The target was an HsdR N-terminal domain-containing protein of the type I restriction enzyme family, from Ornithobacterium rhinotracheale; the sequence may cover just one domain.

Target sequence: MLTPEEWVRQHVLQFLVRSLNYRPESIGTEIPVKINGLPQRADCIVYQKAQPFILCECKKPEVKITQKTMNQILRYNQEICAPWIYLTNGIQHIVAQWHDGEIQFQPFLPENSI

The binder was a 124-residue nanobody, numbered sequentially rather than by an antibody scheme.

Starting sequence: QVQLQQSGGGLVQAGGSLRLSCAASGRSLRSATVGWFRQAPGKEREFVGGIDLLGTTITYADSVRGRFTISRDDAKATVYLQMNSLKPEDTAVYYCATPFILNSLRDESDYQIWGQGTQVTVSS

The site on the target comprised a helical patch around Phe15, strands carrying Tyr86, His93, Ile94 and Phe105, and loops that included Gln92 and the stretch from Gln106 to Glu111. All three of the binder's CDR loops touched it. Structures and outcomes were computed rather than measured, each effect coming from a comparison of predicted interfaces.

## Mutant 1: T98W and N103Q

In the prediction, the T98W/N103Q mutant seemed to bind far less strongly than the starting design, which remained the running best. In CDR3, Thr98 had only grazed target Pro107, whereas tryptophan lay against Pro107 and Phe108. However, lengthening binder Asn103 cost its hydrogen bond to target Gln92, and neighbouring residues lost packing on target Gln106 and His93. The added bulk may have displaced the loop.

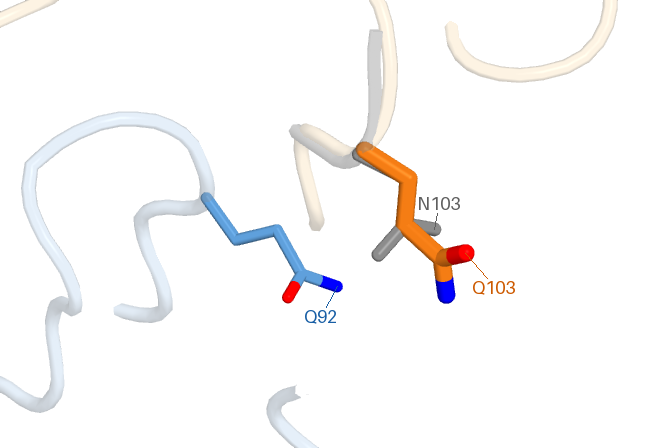
N103Q beside target Gln92, with the old side chain gray, the new one orange and the target residue blue. The close-ups each come from a single predicted structure, whose polar contacts are dashed; the text follows the consensus of the predictions, so the two can differ.

## Mutant 2: R30W and F100S

The predicted outcome of R30W with F100S was a loss of binding. Tryptophan in CDR1 could not replace the salt bridge from Arg30 to target Glu111. In CDR3, serine touched target Phe105 but gave up the old ring's packing on Gln106 and Pro107. Binder Ser31 also lost its hydrogen bond to the target backbone.

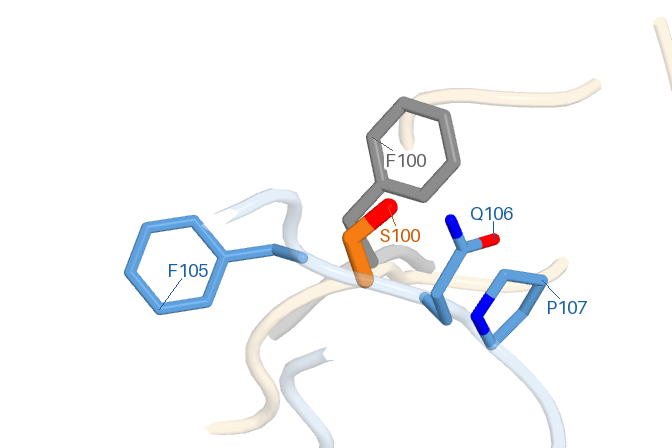
F100S with target Phe105, Gln106 and Pro107.

## Mutant 3: L53F and P99I

The model said L53F with P99I greatly weakened the interface. Leu53 in CDR2 had nestled among target Phe15, Tyr86 and His93, while Pro99 in CDR3 had only brushed target Pro107. The mutant could not be placed reliably, so crowding by the larger ring or a change in CDR3 shape remained conjecture.

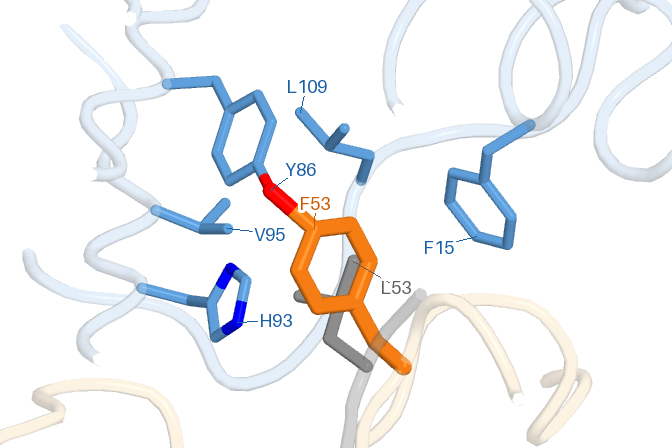
L53F with target Phe15, Tyr86, His93, Val95 and Leu109.

## Mutant 4: L53S and I113S

As modelled, the L53S/I113S mutant appeared to bind much less strongly than the running best. Small polar serines replaced both the leucine facing the target's aromatic cluster and the CDR3 isoleucine resting on target Pro107. No dependable complex emerged, though lost hydrophobic packing was a plausible cause.

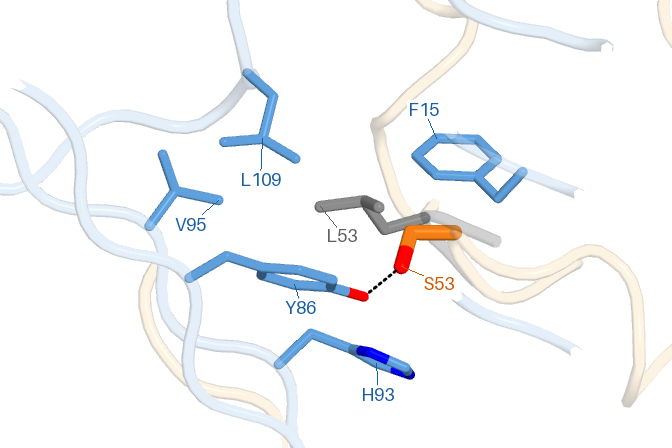
L53S near target Phe15, Tyr86 and His93.

## Mutant 5: S28A and L53P

The computed result of S28A with L53P was a large loss of binding. Alanine removed the CDR1 hydroxyl that had hydrogen-bonded to target Glu111. Proline shortened the side chain facing the aromatic cluster and may have distorted CDR2, but the binding geometry was too uncertain to tell.

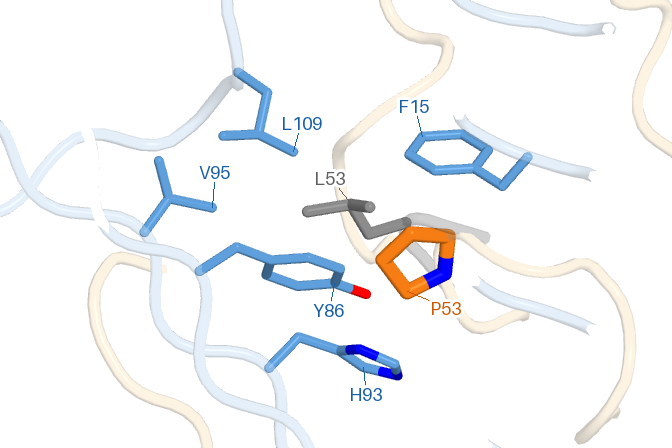
L53P near target Phe15, Tyr86 and His93.

## Mutant 6: L54Y and I101M

According to the model, L54Y with I101M severely weakened the interface. Leu54 in CDR2 had contacted target Val12, Phe15, Tyr86 and His93, and Ile101 in CDR3 had lain on target Ile94 and Phe105. A bulky phenol and a flexible methionine may have fitted these surfaces poorly, although no trustworthy structure was available to check.

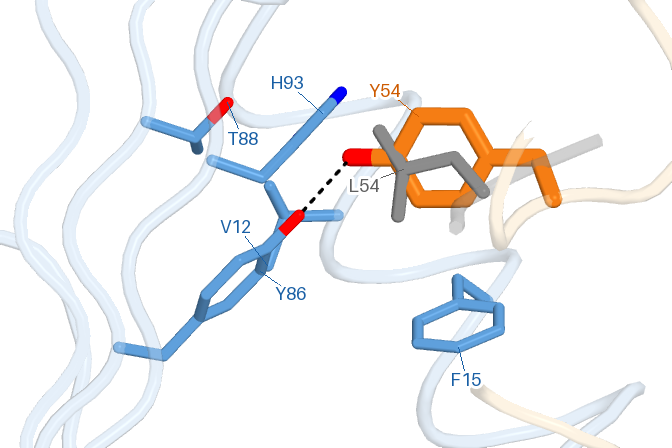
L54Y with target Val12, Phe15, Tyr86, Thr88 and His93.

## Mutant 7: L54R and T56R

The L54R/T56R mutant seemed, by prediction, to bind far less strongly than the running best. Two long, charged side chains entered CDR2, where Leu54 had met a largely hydrophobic patch and Thr56 had touched target His11. Their new contacts could not be established, but burying charge there would probably be costly.

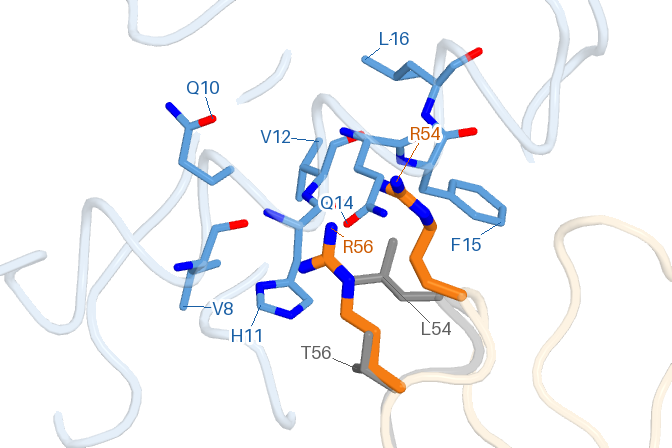
L54R and T56R laid onto the earlier design's pose, near target His11, Val12 and Phe15.

## Mutant 8: D52L and L54I

The expected outcome of D52L with L54I was a steep loss of binding. Leucine could not reproduce the hydrogen bond from CDR2's Asp52 to target His93, and isoleucine moved the branch point of the side chain facing target Phe15. With no reliable placement of the binder, the cause stayed unresolved.

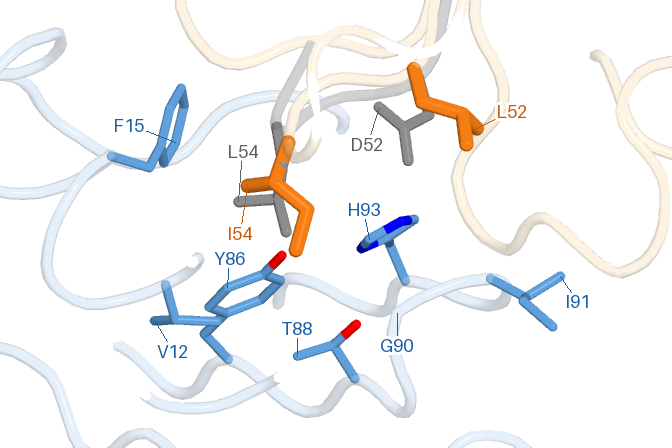
D52L and L54I near target Phe15, Tyr86, Gly90 and His93.

## Mutant 9: R30S and P99S

The model indicated that R30S with P99S weakened the interface sharply. One serine removed the charge paired with target Glu111, and the other replaced a proline that hardly touched the target but may have braced CDR3. The predicted complex was too uncertain to support either explanation.

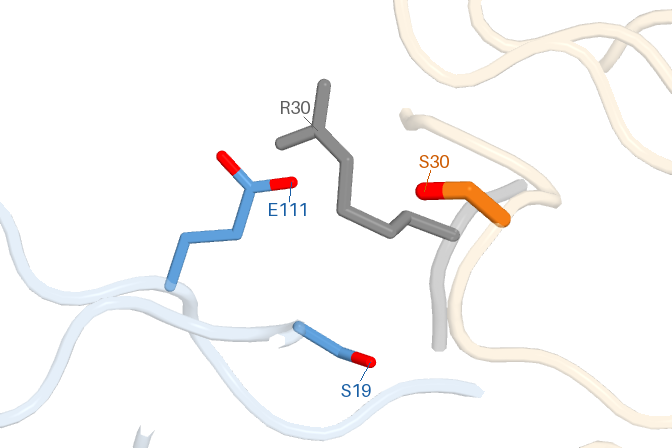
R30S with target Ser19 and Glu111.

## Mutant 10: P99F and L102G

In the computation, the P99F/L102G mutant appeared to bind far less strongly than the running best. Binder Leu102 had packed against target His93 and shared a backbone-to-backbone hydrogen bond with it; glycine kept neither contact. The new Phe99 reached target Gln106 and Pro107, but binder Phe100 lost those same partners, and binder Ile101 left target Ile94. Despite fresh contacts from the other loops, this suggested that CDR3 had slipped out of position.

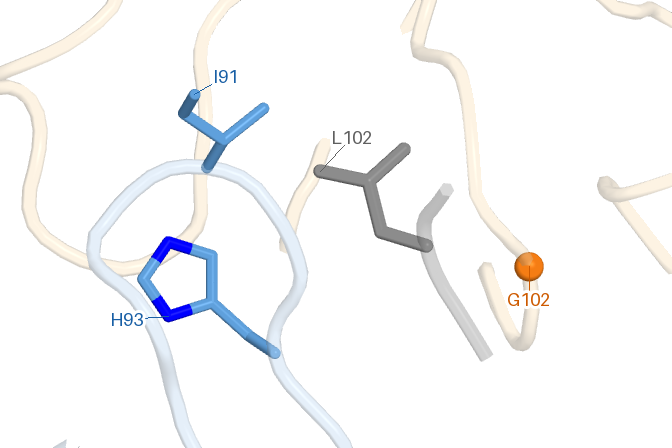
L102G with target Ile91 and His93.

## Mutant 11: S28R and S31F

The predicted outcome of S28R with S31F was a gain in binding, and both CDR1 mutations were carried forward. Arg28 formed a salt bridge with target Glu111 where serine had made a hydrogen bond. Phe31 gave up serine's hydrogen bond to the backbone of target Leu109, but covered Ser19 as well as Phe15 and Leu20. Binder Ala32 also met target Pro107. Charge pairing, broader packing or both could have helped.

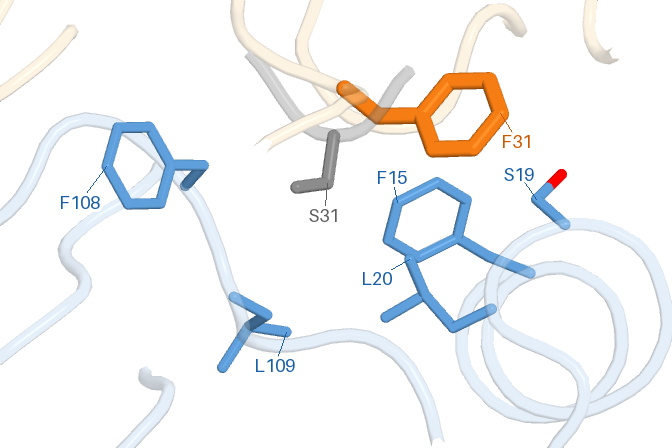
S31F with target Phe15, Ser19, Leu20, Phe108 and Leu109.

## Mutant 12: P99L and I101M

The model said P99L with I101M left the interface much weaker than in the new running best. Leu99 skimmed target Pro107 as proline had, and Met101 retained target Ile94 and Phe105. The contacts therefore did not explain the result; a floppier CDR3 was one possibility.

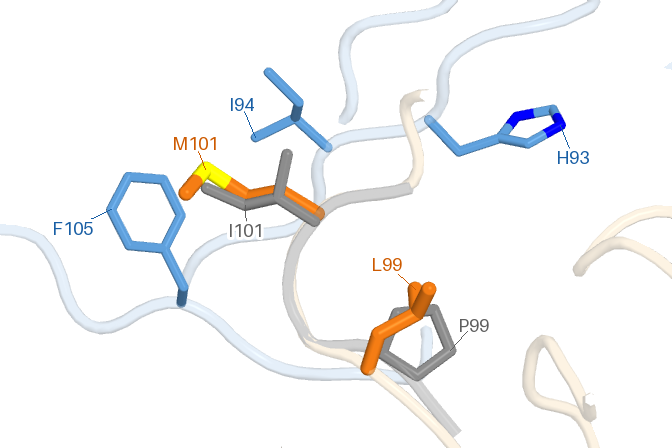
P99L and I101M with target His93, Ile94 and Phe105.

## Mutant 13: L54I and T98S

The L54I/T98S mutant seemed, as modelled, to bind less strongly than the running best. Ile54 kept target Phe15 and His93 but traded Val12 and Tyr86 for His11, hinting that shape mattered even between isomers. Ser98 made no steady contact, where threonine had brushed target Pro107. Gains elsewhere, including a backbone hydrogen bond from binder Arg28 to target Glu111, apparently did not compensate.

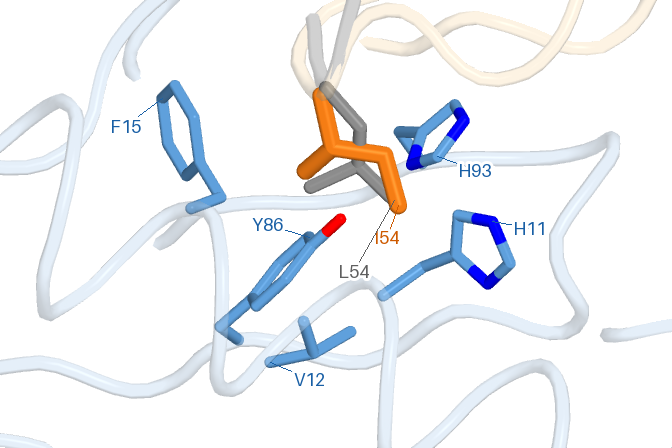
L54I with target His11, Val12, Phe15, Tyr86 and His93.

## Mutant 14: A32I and F100Y

The computed outcome of A32I with F100Y was a gain in binding, making this the running best. In CDR1, Ile32 extended alanine's contact with target Pro107 to Phe108, a sensible match of nonpolar surfaces. Tyr100 kept phenylalanine's partners, target Phe105, Gln106 and Pro107. Framework Val2 also reached target Pro107, while binder Leu53 drew away from target Phe15. Better coverage of the target loop was a plausible reason, though neither mutation was tested alone.

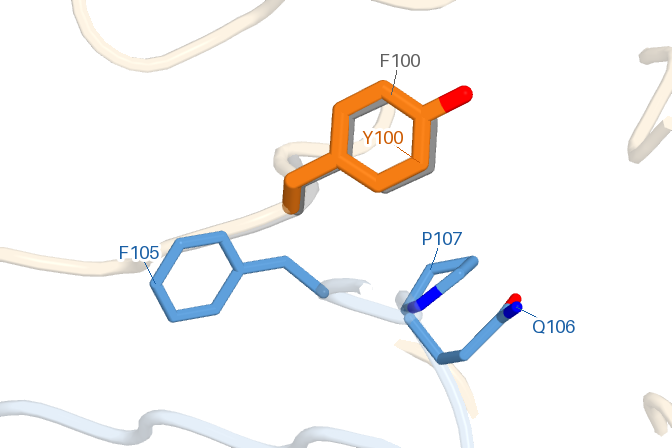
F100Y with target Phe105, Gln106 and Pro107.

## Mutant 15: D52N and N103E

By the model's account, D52N with N103E weakened the interface. Asn52 kept the hydrogen bond to target His93 and added one to the Gly90 backbone, but no longer packed against the histidine. Glu103 lost the hydrogen bond to target Gln92, as glutamine had earlier, suggesting that asparagine's shorter reach suited that spot.

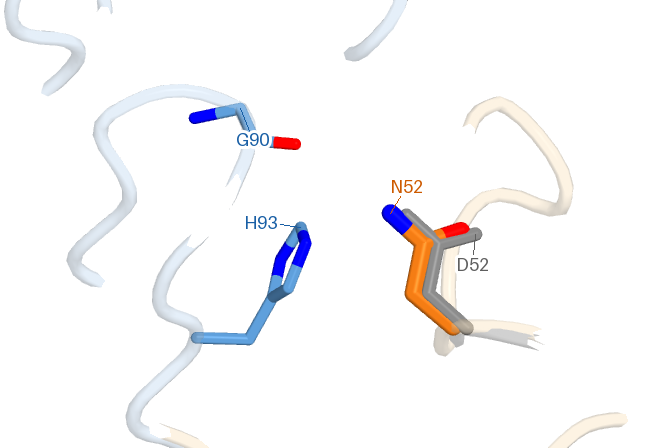
D52N with target Gly90 and His93.

## Mutant 16: F31N and Y100F

In the prediction, the F31N/Y100F mutant seemed to bind about as strongly as the running best, which was retained. Asn31 kept target Phe15 but lost Ser19 and Leu20, while Phe100 matched tyrosine's contacts. Binder Arg28 gained packing on target Pro110 and a backbone hydrogen bond with Glu111, and binder Leu53 exchanged target His93 for Phe15. Neither the ring at position 31 nor the hydroxyl at 100 looked essential, although opposing effects could have cancelled.

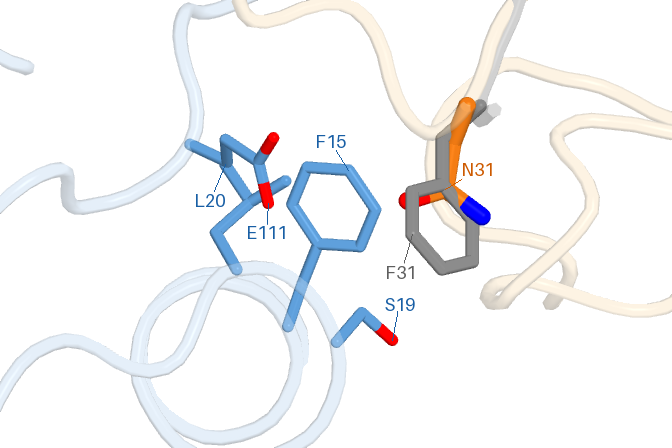
F31N with target Phe15, Ser19, Leu20 and Glu111.

## Mutant 17: D52N and L53K

The model said D52N with L53K weakened the interface drastically. Asparagine neutralised the acid beside target His93, and lysine put a charge where leucine had packed on target Tyr86 and His93. No credible binding arrangement was found. D52N had allowed one in mutant 15, so suspicion fell on lysine, without proof.

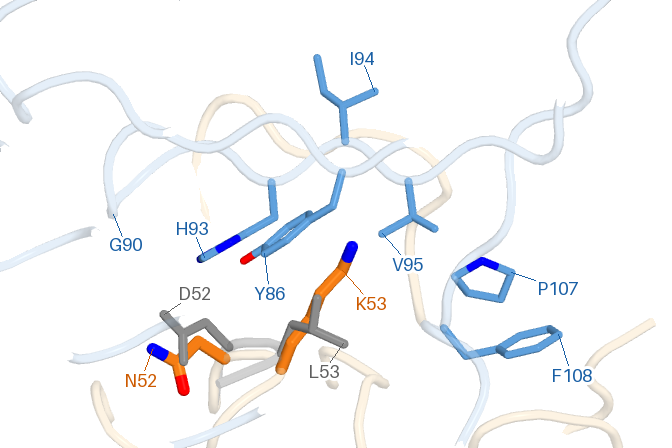
D52N and L53K laid onto the earlier design's pose, near target Tyr86, Gly90 and His93.

## The overall best and what the target favored

Mutant 14 was the overall best. It carried S28R, S31F, A32I and F100Y, and its predicted interface was confident and far better than that of the start.

Final sequence: QVQLQQSGGGLVQAGGSLRLSCAASGRRLRFITVGWFRQAPGKEREFVGGIDLLGTTITYADSVRGRFTISRDDAKATVYLQMNSLKPEDTAVYYCATPYILNSLRDESDYQIWGQGTQVTVSS

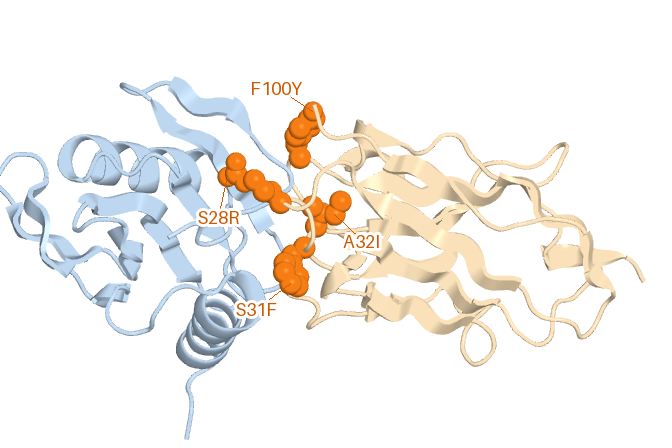
The final complex, with the target pale blue, the binder pale orange and side chains that differ from the start as orange spheres.

The predictions favored leucines at binder positions 53 and 54 against the target's Phe15, Tyr86 and His93, with binder Asp52 hydrogen-bonded to that histidine. In CDR3 they favored Pro99, possibly for loop shape, and an aromatic ring at 100 over target Phe105 to Pro107. Binder Ile101 supplied packing on target Ile94 and Phe105, binder Leu102 a backbone hydrogen bond to target His93, and binder Asn103 a hydrogen bond to target Gln92.

CDR1 offered the most room for change. The best design had arginines at 28 and 30 near target Glu111, though only Arg30 held the salt bridge in the final structure, and hydrophobic Ile32 on target Pro107 and Phe108. Position 31 appeared more permissive.

Because mutations came in pairs, these preferences remained inferences. The predictions argued most consistently against changing the size, shape or charge of the two CDR2 leucines, replacing Pro99, removing the charge of Arg30 or lengthening Asn103.